# Substitutions in a minibinder against a cyanobacterial low-complexity protein

The target is a low-complexity protein from Cyanophyceae.

Target sequence: MKLTLLSVVMLTPIWFMASAHAYSPQDLEQLRQTRACPRCDLSDAPLNQLNLSGANLREANLIRANLSQSNLSRADLSGANLDVADLRGANLTSATLTGVNLRTANLENTNLTFAGFIAANLEGASFRGARMLITNFRGAKFRLTTMPNGVVTPDRRYW

Starting binder sequence: SNTPKDRALATLNALINAVYKKAREVIQKIKEGPTEELEQEFEALSAIYGALEIIEEEVKEIQ

In silico complex, binder last:
Amino acid sequence: MKLTLLSVVMLTPIWFMASAHAYSPQDLEQLRQTRACPRCDLSDAPLNQLNLSGANLREANLIRANLSQSNLSRADLSGANLDVADLRGANLTSATLTGVNLRTANLENTNLTFAGFIAANLEGASFRGARMLITNFRGAKFRLTTMPNGVVTPDRRYW
Amino acid sequence: SNTPKDRALATLNALINAVYKKAREVIQKIKEGPTEELEQEFEALSAIYGALEIIEEEVKEIQ
Repeated sequence: MKLTLLSVVMLTPIWFMASAHAYSPQDLEQLRQTRACPRCDLSDAPLNQLNLSGANLREANLIRANLSQSNLSRADLSGANLDVADLRGANLTSATLTGVNLRTANLENTNLTFAGFIAANLEGASFRGARMLITNFRGAKFRLTTMPNGVVTPDRRYW
Repeated sequence: SNTPKDRALATLNALINAVYKKAREVIQKIKEGPTEELEQEFEALSAIYGALEIIEEEVKEIQ
């Protein structure tokens, strides 16, 4: 027996209905207007081709978010969860990604010049074609990570 | 502490910071007038930076 859409609404609180979206529409609007959305719910959010330079996205939920072709230069993504996120062609120059979860994220053709990935989880992430110039990887986890030349490595020391 | 490990780590940290600082200077020169020589210098500094980070990690692993 299937529950009707109305029955599901009656069994869940109003704020659960509002958060039934993958992302919070209010959080998305806040990000677009202010570039400040720490700890926001931006999962699955359509953030492609946006100017998010200098944005505060500390500890944001960005799981499966589409950030392709966006300007994230100098953004603070520390502690954000970018699991399975799409960052293809994004500008991450001088961005701070300390402790970020980028597991299986797509960073192909990104600009990572001066970006910092201290203690980041990069397992399964792809950096194919990325520009890695003066990029800080201290303490980052590489496992099955695709490097800019397309080589998949089990450990940074084999790259 | 002044163990050989500590001295090596202090030296590596100083080298990493020096390479970073030089790389910032070179990128500024590229913004003002890119040349093949400046681009090659920046790429070389980036390779040195990455190698130093790997060495630093390996030294930290010494028992």

All structures and effects described here are computed predictions, untested by experiment.

## Y to H at position 49

The starting design is the first baseline and has no reliable modelled pose, so Y49, in binder helix 2, has no assignable contacts. Histidine is predicted to be neutral. The pose remains uncertain, and the baseline stands.

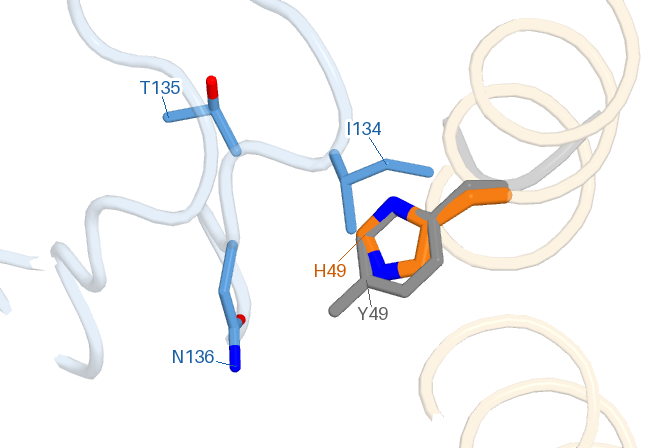
Y to H at position 49, with the old side chain gray, the new one orange, and target I134, T135 and N136 blue. In every panel, a dashed line is a polar contact in that particular model; the text follows the consensus of the predictions, so the two can differ.

## R to V at position 24

R24, in binder helix 1, likewise has no defined partner. The valine variant scores about level with the baseline and is set aside. Removing the charge leaves the placement unresolved.

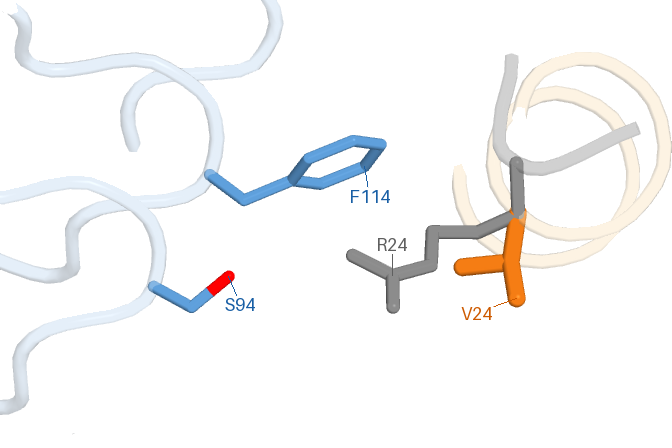
R to V at position 24, with target S94 and F114.

## S to L at position 46

The contacts of S46, in helix 2, are also unknown. The predicted effect of leucine is negative, so serine stays. Added bulk may be responsible, but neither design is placed well enough to tell.

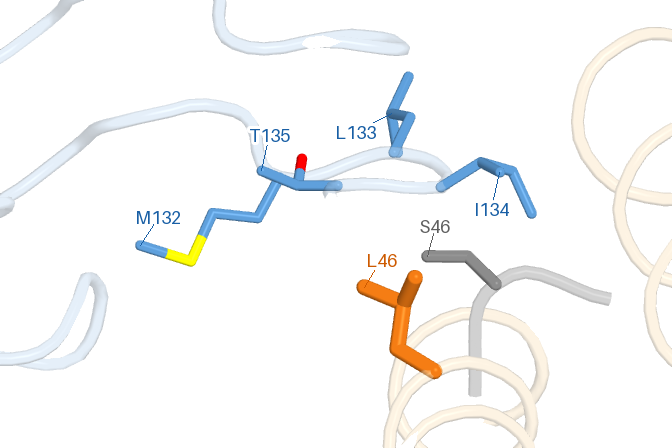
S to L at position 46, with target M132 through T135.

## I to E at position 16

I16 lies in helix 1, with no established contact. Glutamate is predicted to be deleterious and is dropped. Charging a hydrophobic position could be costly, although there is no trustworthy pose to support this.

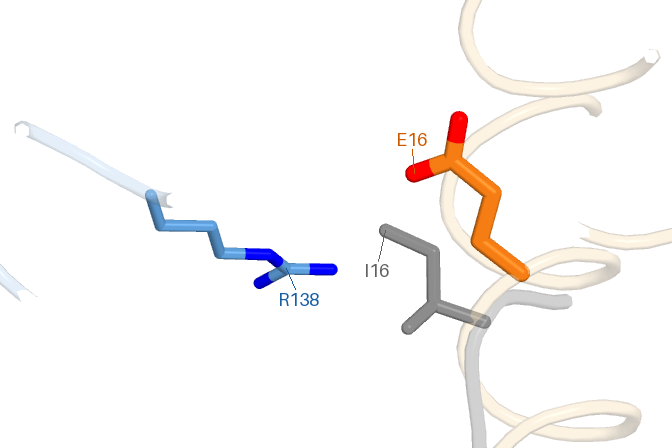
I to E at position 16, with target R138.

## R to S at position 24

Binder R24 still has no assignable contacts. Serine makes no appreciable predicted difference and is not retained. It grazes target F114, apparently too lightly to matter.

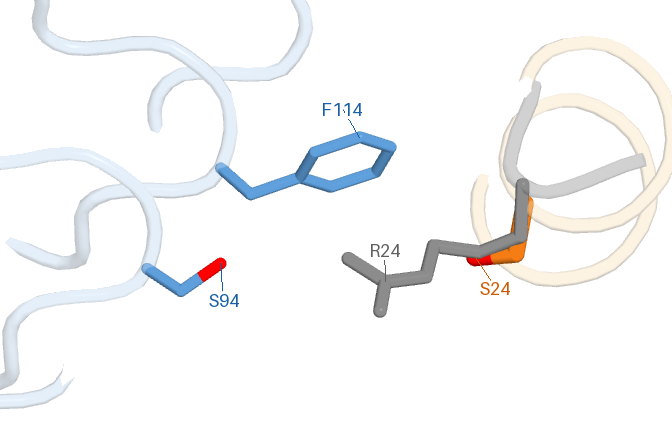
R to S at position 24, with target S94 and F114.

## G to M at position 50

G50, in helix 2, has neither a side chain nor a defined partner. The methionine variant scores above the baseline and replaces it. The binder now adopts a definite pose, with M50 against target W159. The flexible nonpolar side chain plausibly anchors it on the indole ring, and replacing glycine may also steady the helix.

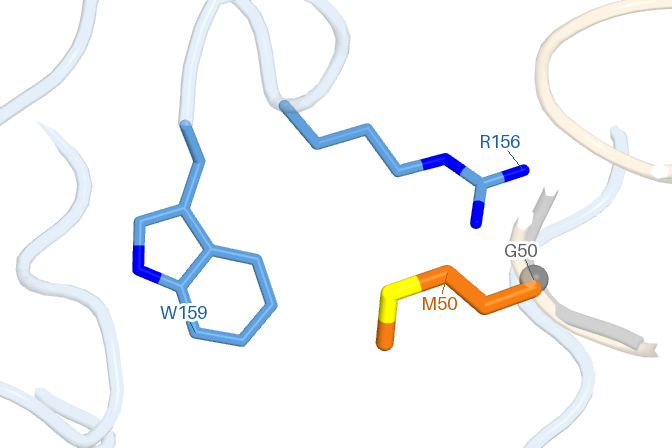
G to M at position 50, with target R156 and W159.

## E to D at position 56

In the new baseline, E56 of helix 2 forms a salt bridge with target R138. The aspartate variant scores below the baseline and is discarded. Its pose is uncertain. Aspartate keeps the charge but is one methylene shorter, which suggests that reach matters.

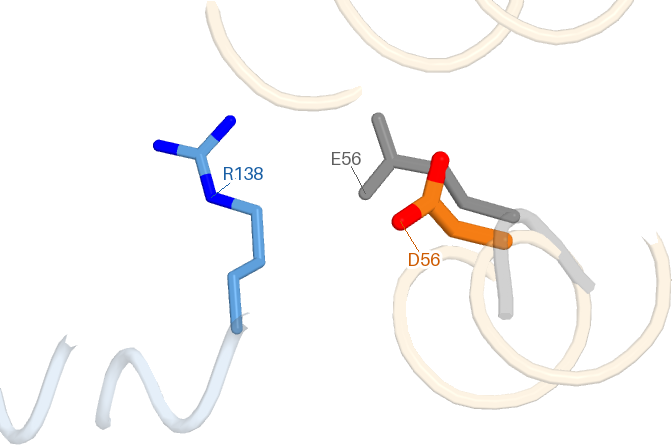
E to D at position 56, with target R138.

## E to W at position 43

E43, in helix 2, forms a salt bridge with target R131 and rests against target L133. The predicted effect of tryptophan is strongly negative, and glutamate stays. The binder can no longer be placed reliably, perhaps because the charge pair is lost or the large ring does not fit.

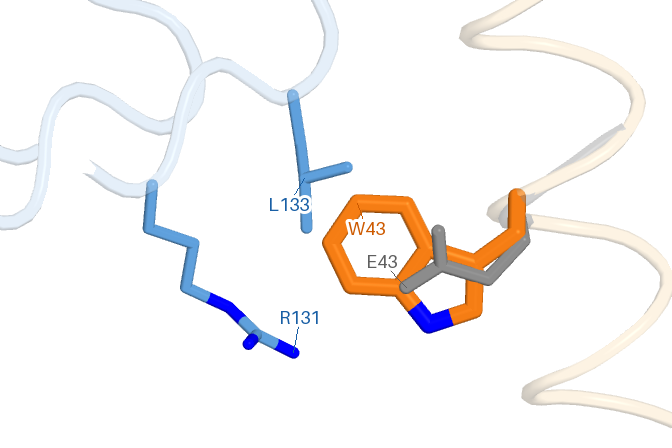
E to W at position 43, overlaid on the baseline pose, with target R131 and L133.

## E to Q at position 53

E53, in helix 2, contacts three target residues: it hydrogen-bonds to the F137 backbone, lies against R138 and forms a salt bridge with R156. Glutamine is predicted to be strongly beneficial and joins M50 in the baseline.

Q53 gives up the salt bridge but still lies against R138, and it hydrogen-bonds to the target backbone at T135, F137 and R138. An amide both donates and accepts hydrogen bonds, so it probably suits this loop better than a carboxylate, which only accepts. Elsewhere, binder Y49, M50 and I54 gain packing with target T135, F137 and W159, respectively, while target R157 loses its contact with binder I54 and its salt bridge with binder E58.

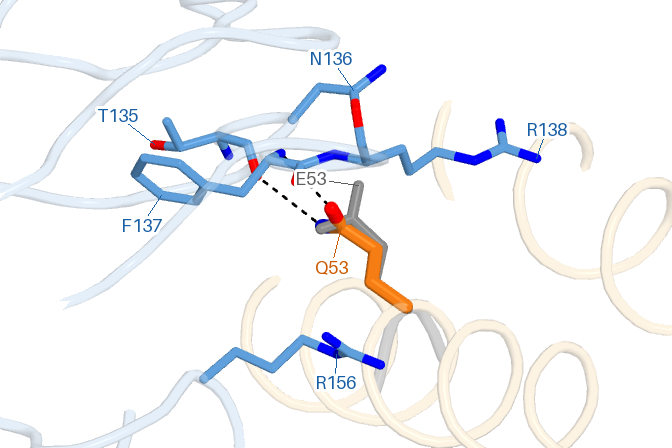
E to Q at position 53, with target T135 through R138 and R156.

## R to K at position 24

Binder R24 now rests on target F114. Lysine is predicted to be neutral, leaving the baseline unchanged. It touches the same ring, presumably because both residues have a long aliphatic stem.

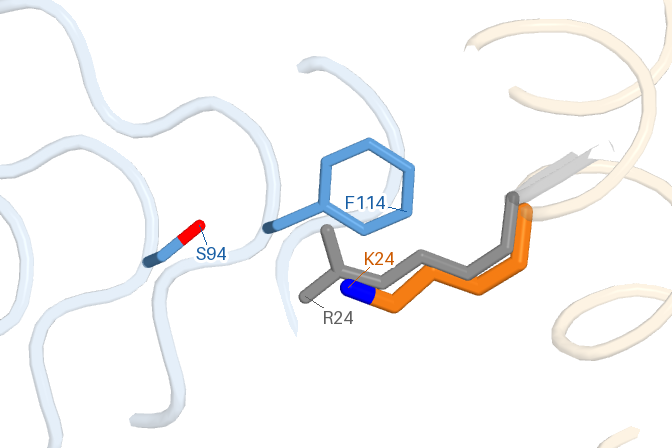
R to K at position 24, with target S94 and F114.

## Y to M at position 49

Binder Y49 now spans target I134, T135 and N136. With methionine, the design scores far below the baseline, so tyrosine stays. M49 reaches only I134, suggesting that a broad ring covers this loop better. Histidine may have been neutral earlier because that baseline had no settled interface to lose.

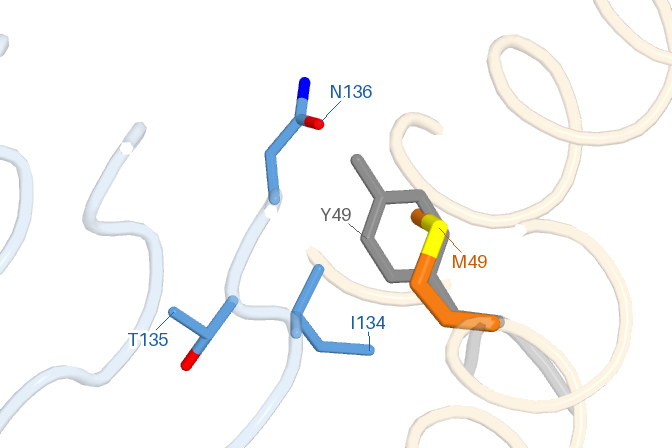
Y to M at position 49, with target I134, T135 and N136.

## E to H at position 57

E57, in helix 2, lies against target R156 and forms a salt bridge with it. The predicted effect of histidine is negligible, and it is not adopted. H57 only brushes R156, implying that this salt bridge contributes little overall.

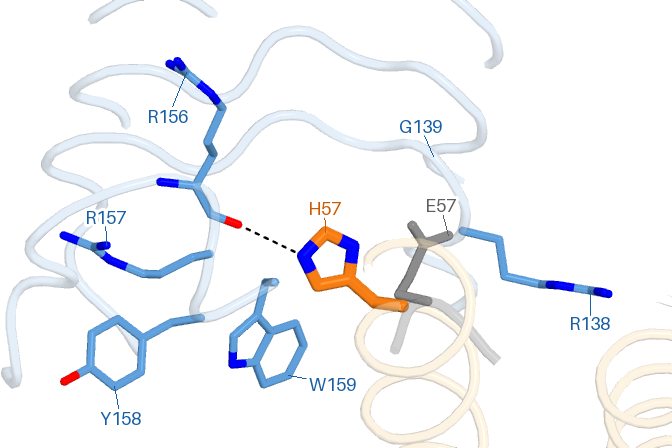
E to H at position 57, with target R138, G139 and R156 through W159.

## I to V at position 27

I27, in helix 1, contacts target F114. Valine scores on a par with the baseline and is not carried forward. V27 preserves the contact, which may explain the tolerance, while binder I54 parts from target W159 at no evident cost.

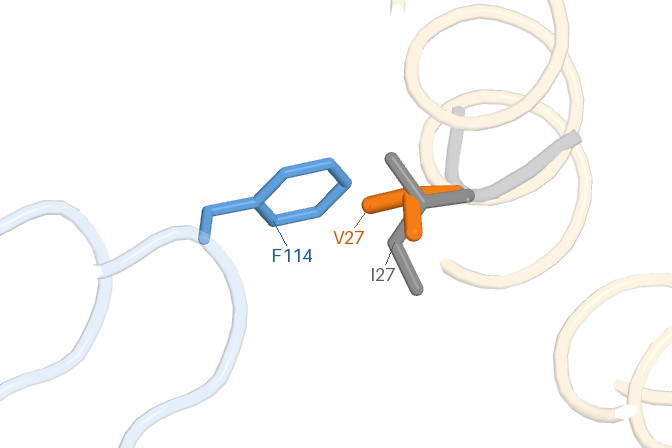
I to V at position 27, with target F114.

## E to R at position 57

Binder E57 remains paired with target R156. Reversing the charge is predicted to be neutral, so the baseline holds. R57 lies against target R156 and W159 and hydrogen-bonds to the backbone of both. These contacts may offset the lost salt bridge, though the histidine result suggests a simply permissive position.

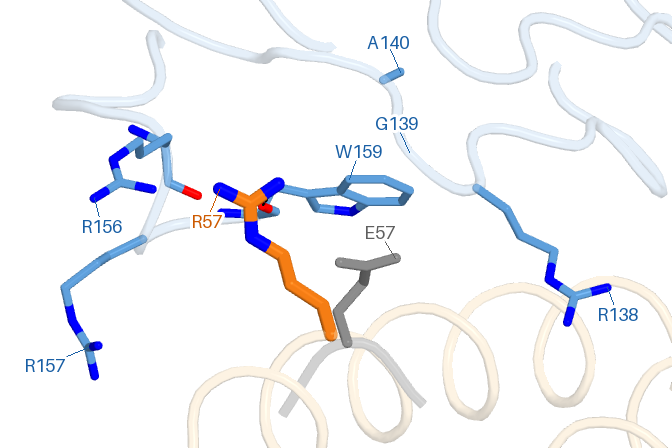
E to R at position 57, with target residues including R156, R157 and W159.

## I to A at position 27

Binder I27 still sits against target F114. The predicted effect of alanine is positive, and this variant becomes the baseline. A27 also touches F114, so the contacts do not explain the gain. Alanine may favor the helix or ease crowding in a way that β-branched isoleucine and valine cannot.

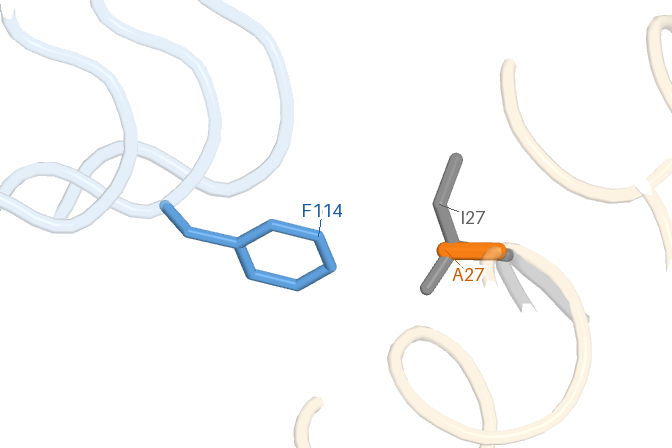
I to A at position 27, with target F114.

## E to L at position 56

Binder E56 retains its salt bridge with target R138. Leucine is predicted to be strongly deleterious and is rejected. L56 lies against R138 but cannot pair with its charge. Meanwhile, binder E57 gains a hydrogen bond to the target G139 backbone and loses its packing with target R156. Together with the aspartate result, this suggests that position 56 needs both negative charge and length.

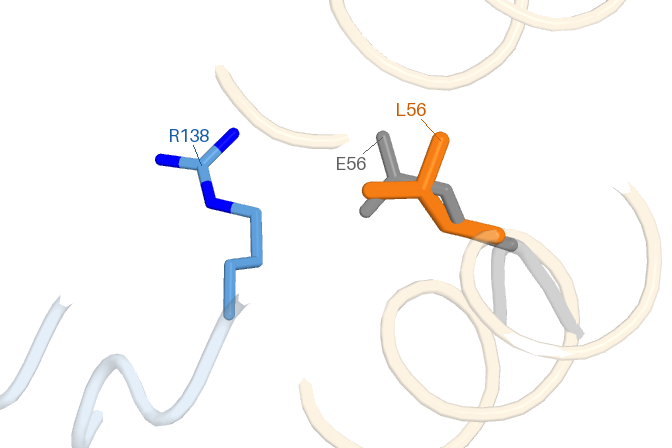
E to L at position 56, with target R138.

## The resulting design and the target's preferences

The best design carries G to M at position 50, E to Q at position 53 and I to A at position 27. It scores far above the starting design, and its interface is predicted with confidence.

Final binder sequence: SNTPKDRALATLNALINAVYKKAREVAQKIKEGPTEELEQEFEALSAIYMALQIIEEEVKEIQ

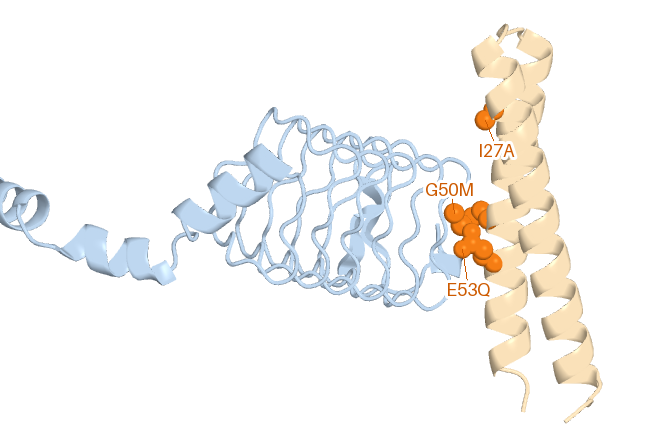
The final complex, with the target pale blue, the binder pale orange and the substituted side chains as orange spheres.

The predictions favor a binder whose helix 2 follows the target loop from L133 to R138. That means glutamine at 53 to bond with the loop backbone, tyrosine at 49 to cover I134 through N136, glutamate at 56 to pair with R138, and methionine at 50 against target F137 and W159. Binder F42 and S46 extend the contact over target L133 and I134.

In helix 1, Y20, A23, R24 and A27 surround target F114, with alanine preferred over branched side chains at 27, while N13 and I16 meet target R138. The roles of binder N13, Y20, A23 and F42 rest on modelled contacts alone.

Binder positions 24 and 57 tolerate every replacement tried. The predictions disfavor shortening E56 or making it hydrophobic, exchanging the Y49 ring for methionine, introducing bulky hydrophobic residues at 43 or 46, and placing an acidic residue at 16.